Biochemist: The target is a UspA domain-containing protein from Actinomycetota.

Target sequence: MMNRIFVAVDDSSPALAAATFAIRLVLEQPAELHFVTINEPGRDSDIILRYVSSLAADAGVAASVEKCDGDHPFDALLVAAQLWKADLIIMGRSDMRRPGQPYVGSQTEHLLEFTHLPVLVVPDPEKSPQ

Starting binder: MKEEDFGDDYPIVTFNGKDYIVVYDKEDKELYVFDENGNPFITFIKVKDPVEAARLAIKILSQ

Predicted structure:
């Protein structure tokens, strides 16, 4: 049962698609919604969280937010999800367009091996053939 | 599975006049939902209830 939905977001299009999907999910079945971003120097975590919160509020969905610190972003996400008692993790699939993006394939696969929670991966809506 | 009978048993689900292909990998607990063109929309990993997950994904995608 999906009662507590934990969404990992950043300023990428897959992460924003994941936030949108999560909001639609709560509208279909009431659940608690929690947006989390990794706090990095030089990146505006407050704007990211404010934007996804406004998307939820515009849809009539209550959401809480959290900033996480840590040298290992997927470990920080796992701890945050456990502390918040998430039932489901939602995240976007990065296309790895830029080096240093917090989402990398092998690290994501490592995180998925260590979580017992279901994970929903939302594809990149900006993936367009050239 | 270990064998490539992947094409033997994957249901097509029709909802609101559109077809969705649902693939459940029971061994890895992974559920994939595709549209009729085969575009991946949603992936569930470590699925506990694949029928519920598929219904929910299709419902949201059909909106």

Structural biologist: All structures and outcomes here are computed, so each edit's effect is inferred from predictions rather than measured.

Biochemist: What does Y32D+K46N do to the binder?

Structural biologist: It ranks better and becomes the reference. Strand residue Y32 has no lasting target contact, whereas the acidic D32 forms a salt bridge with target R97. In a loop, K46 hydrogen-bonds to the target backbone at L112 and T115; the shorter N46 bonds at T115 and L117. Either change could explain the gain.

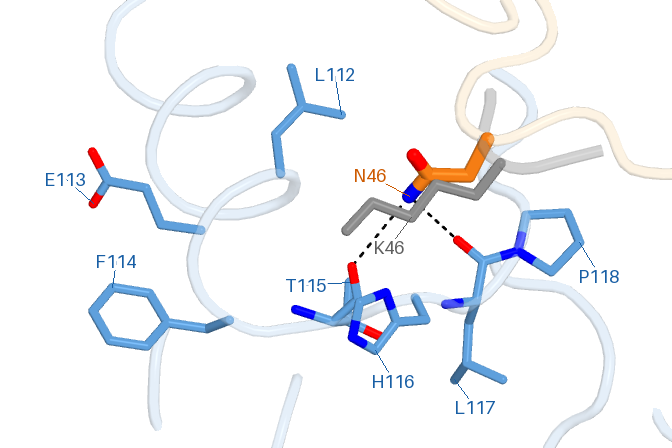
K46N beside target L112, T115, H116 and L117, with the old side chain gray, the new one orange and target residues blue. Dashes in these pictures mark polar contacts in a single prediction; a bond that most other predictions lack is treated as absent in the text.

Biochemist: How about F44V+N46D?

Structural biologist: That ranks worse, and the binder cannot be placed reliably. In the reference, strand residue F44 lies against target M2 and L120. Valine probably covers less of that nonpolar surface, while aspartate lacks the amide hydrogens that N46 can donate to backbone oxygens.

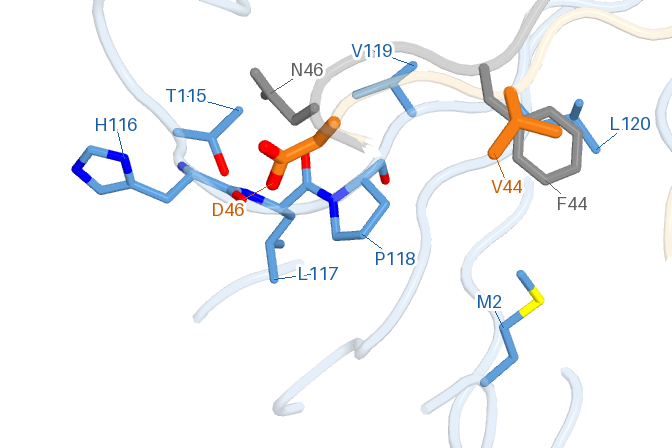
F44V+N46D laid onto the earlier design's pose, near target M2, T115, L117 and L120.

Biochemist: And P40V+N46K?

Structural biologist: The ranking is about level, so the reference stays. Loop residue P40 contacts target M96 and P129, but valine only grazes P129. The restored lysine bonds to the target backbone at L112 and T115 again, and binder F41 gains target R93. Position 46 seems to accept either lysine or asparagine.

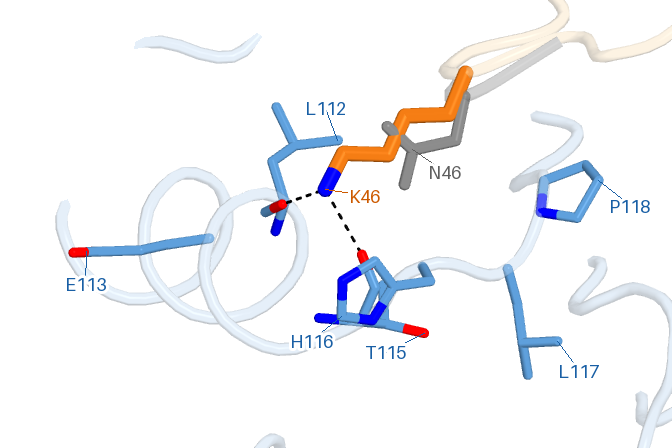
N46K beside target L112, T115 and L117.

Biochemist: What happens with E30A+F44N?

Structural biologist: It is expected to hurt badly, and no dependable complex emerges. Alanine cannot make strand residue E30's salt bridge to target R97 or its hydrogen bond to the backbone of target Y103. Asparagine puts a polar group where F44 covers hydrophobic residues. Both losses may count.

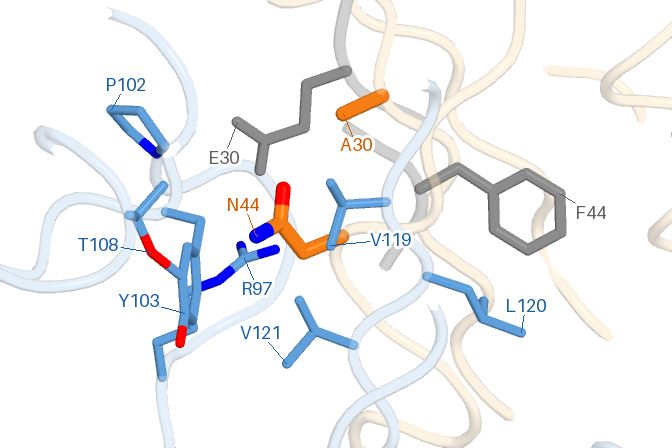
E30A+F44N laid onto the earlier design's pose, near target R97, Y103 and L120.

Biochemist: What about A53M+Q63Y?

Structural biologist: It ranks about the same and is not kept. Methionine reaches from the binder's helix to target M2, where alanine has no regular contact. At the binder's end, Y63 keeps Q63's hydrogen bond to target E28 and also leans on target R24. The extra contact brings no evident benefit.

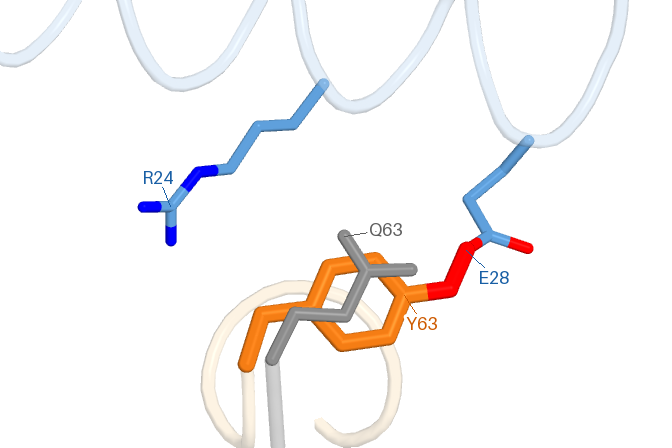
Q63Y with target R24 and E28.

Biochemist: How does D28R+I60R fare?

Structural biologist: Far worse, with the binder's position left uncertain. The binder's loop residue D28 has no persistent target contact, but I60, on the helix, nestles among target F21, R24 and L25. A long, positive side chain plausibly suits that largely nonpolar spot poorly, though the pair doesn't isolate it.

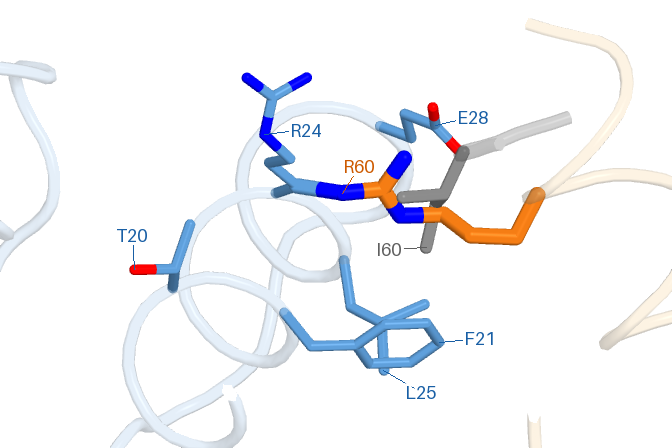
I60R near target F21, R24 and L25.

Biochemist: And I42V+L56I?

Structural biologist: This step ranks better, and both edits carry forward. On the interface strand, V42 retains isoleucine's contacts with target F21 and L120. On the helix, I56 still touches target L25, with Q29 replacing E28 as its other neighbor. The fit may be subtly improved, but the contacts don't show why.

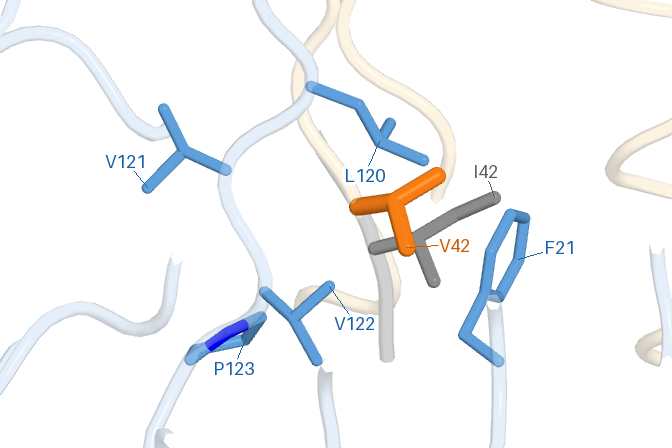
I42V beside target F21 and L120.

Biochemist: What comes of V42S+K59R?

Structural biologist: It ranks far worse. Small, polar serine loses valine's contact with target F21 and only brushes L120, V121 and P123. Arginine keeps the positive charge of helix residue K59, yet loses its salt bridge and scarcely reaches target E28. Lost hydrophobic cover is a plausible cause, but the two effects can't be separated.

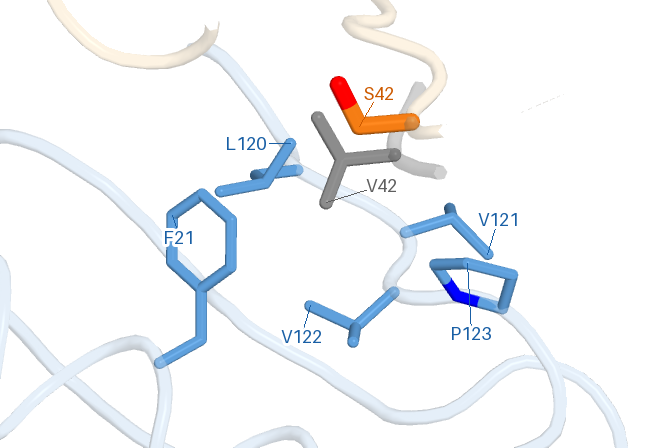
V42S near target F21, L120, V121 and P123.

Biochemist: How about N39Y+K59H?

Structural biologist: The pair is expected to hurt. Tyrosine gives loop position 39 a new contact, with target P129. Histidine still touches target E28, but makes a hydrogen bond where lysine makes a salt bridge. Lysine may simply fit that site better, or the tyrosine may carry its own cost.

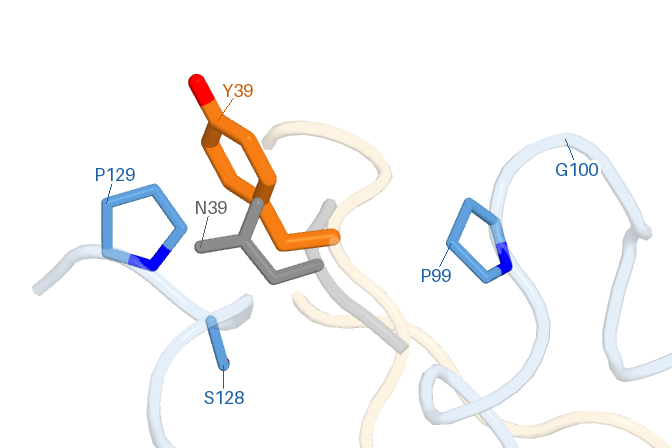
N39Y near target S128 and P129.

Biochemist: What does F34L+I60L do?

Structural biologist: It ranks worse. The binder shifts, and strand residue L34 meets target P99, while binder E30 and D32 gain salt bridges with target R97. However, L60 keeps only target F21, losing isoleucine's contacts with R24 and L25. Leucine has the same size but branches farther from the backbone, so shape may matter here.

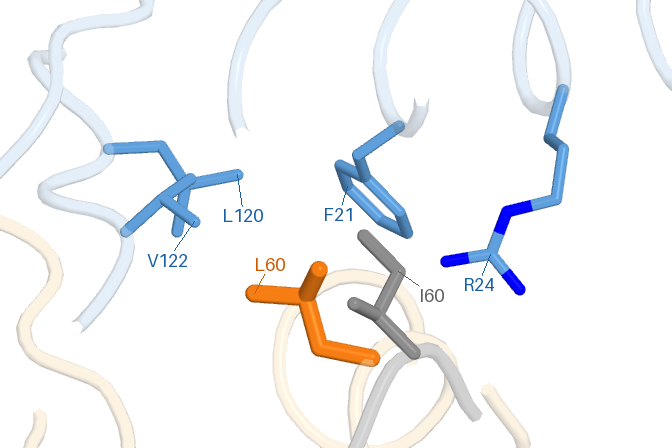
I60L near target F21 and R24, with the old binder laid onto the new pose.

Biochemist: And F41I+F44L?

Structural biologist: The ranking falls sharply. Strand residue F41 rests against target F21, whereas isoleucine only skims P123. L44 still contacts target L120. The binder shifts, and Q63 loses its hydrogen bond to target E28, although binder E30 and D32 again pair with target R97. Aliphatic side chains may be poor substitutes for one or both rings.

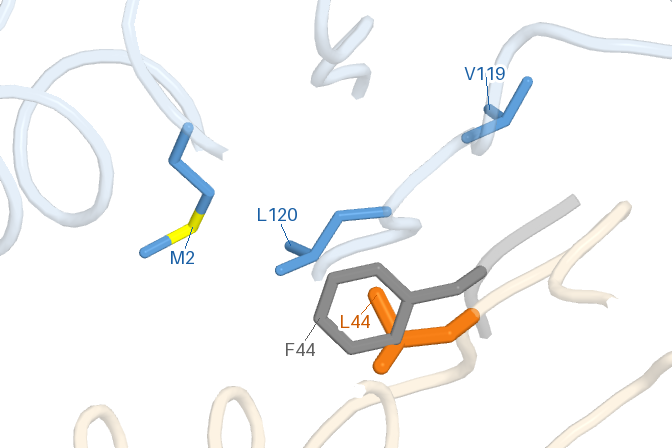
F44L with target M2, V119 and L120.

Biochemist: What about P40E+F44L?

Structural biologist: That also ranks far worse, with no trustworthy binding arrangement. Glutamate introduces a charge where P40 lightly touches target P123, and the ring against target L120 is gone. Every replacement of F44 so far ranks worse, which suggests phenylalanine matters, though each comes with a second edit.

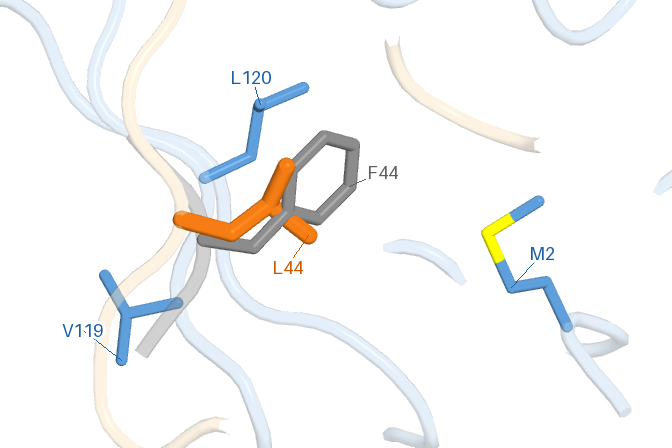
F44L near target M2 and L120.

Biochemist: How does P40L+I60V compare?

Structural biologist: It is expected to help and becomes the reference. Leucine makes fuller contact with target P123 than proline does. Valine, branched near the backbone like isoleucine, keeps target F21, R24 and L25, and its own backbone hydrogen-bonds to R24. Binder Q63 gains a bond to that arginine's backbone. K59 loses its salt bridge with target E28, so that bridge appears dispensable.

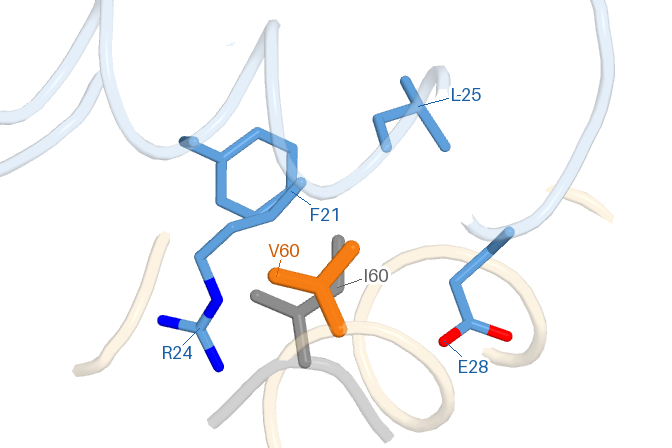
I60V among target F21, R24, L25 and E28.

Biochemist: And K48R+I56R?

Structural biologist: This one ranks worse. In a loop, R48 gives up lysine's contact with target P118 and just grazes H116. R56 keeps target M2 and L25, adding contact with Q29, a bond to the L25 backbone and a salt bridge with E28. But binder Q63 loses its hydrogen bonds to target R24 and E28, so the new interactions may displace useful ones.

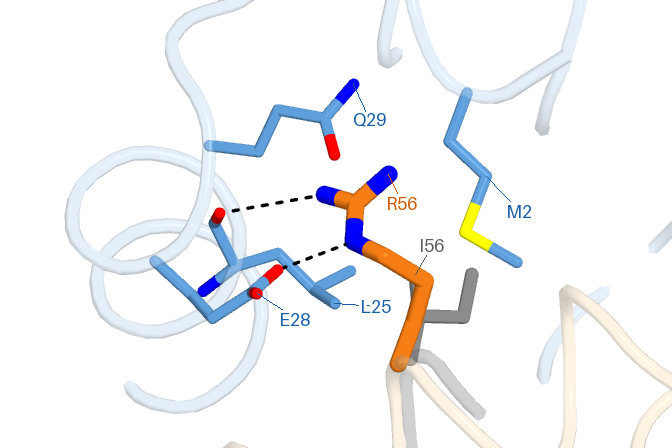
I56R with target M2, L25, E28 and Q29.

Biochemist: What happens with I45L+I58L?

Structural biologist: It ranks better, and the reference takes both edits. Strand residue L45 preserves the backbone pairing with target V119 and the contact with L112, and now also reaches V121. Binder F44 gains target L88, while binder E52 and K59 hydrogen-bond to the target's M1 backbone and Q29, respectively. Helix position 58 has no stable target contact either way, though it could act through the binder's fold.

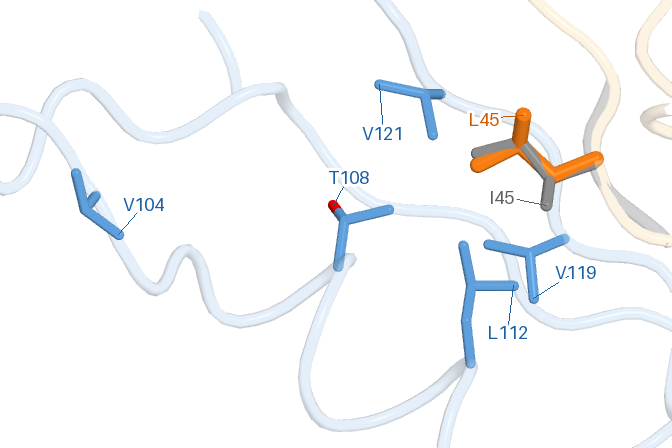
I45L beside target L112, V119 and V121.

Biochemist: How about K48E+A53Y?

Structural biologist: There is little change in rank, so the reference stands. E48 loses lysine's faint contact with target H116, while Y53 spreads over target M1, M2 and P118. The three contacts just gained by binder F44, E52 and K59 disappear, so gains and losses may cancel.

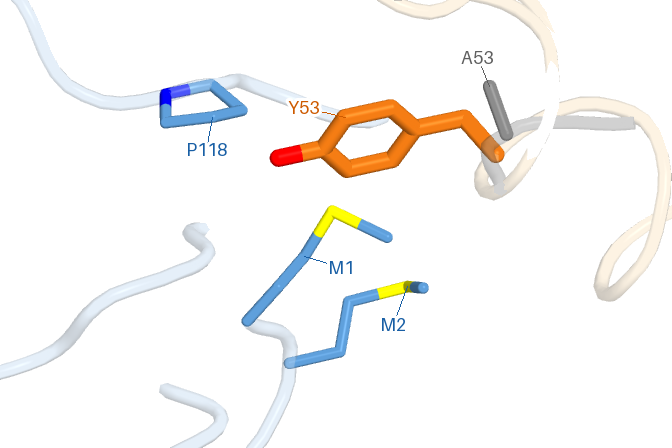
A53Y against target M1, M2 and P118.

Biochemist: Which design comes out best overall?

Structural biologist: The one carrying Y32D+P40L+I42V+I45L+K46N+L56I+I58L+I60V. It ranks far better than the start, and its interface is predicted with confidence.

Final binder: MKEEDFGDDYPIVTFNGKDYIVVYDKEDKELDVFDENGNLFVTFLNVKDPVEAARIALKVLSQ

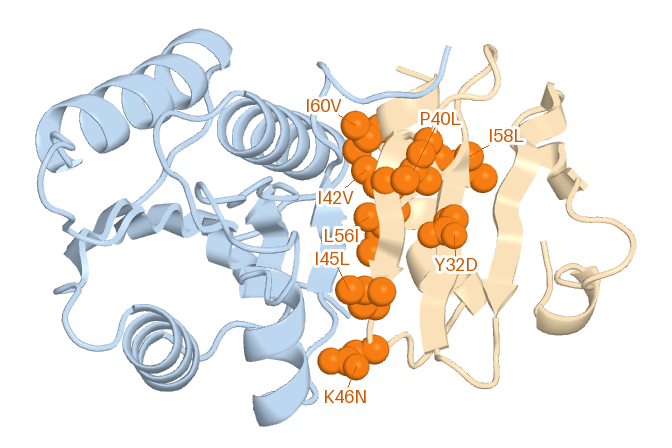
The whole final complex, with the target pale blue, the binder pale orange and side chains that differ from the start as orange spheres.

Biochemist: What does this target want from a binder?

Structural biologist: The predictions favor a binder strand paired with the target's own, with T43 and L45 making backbone hydrogen bonds to target V121 and V119. Hydrophobic side chains surround that pairing: L40 against target P123, aromatic F41 against F21, compact V42 against F21 and L120, aromatic F44 over M2, L88, P118 and L120, and L45 against L112 and V121. Just beyond, position 46 suits a hydrogen-bond donor, asparagine or lysine, for the target backbone around T115.

On the binder's helix, they favor nonpolar I56 against target M2 and L25, and V60 among F21, R24 and L25. Polar residues line the edge, with binder E52 bonding to the target's M1 backbone, K59 to Q29, and Q63 to R24 and E28.

Because edits come in pairs, the cautions are inferences. The predictions disfavor replacing the phenylalanines at 41 and 44, and putting serine at 42, acids at 40 or 46, arginine at 56, 59 or 60, histidine at 59, or leucine at 60. Extra bulk at 53 shows no clear gain. The favored edits mostly refine the shape of hydrophobic contacts the binder already makes.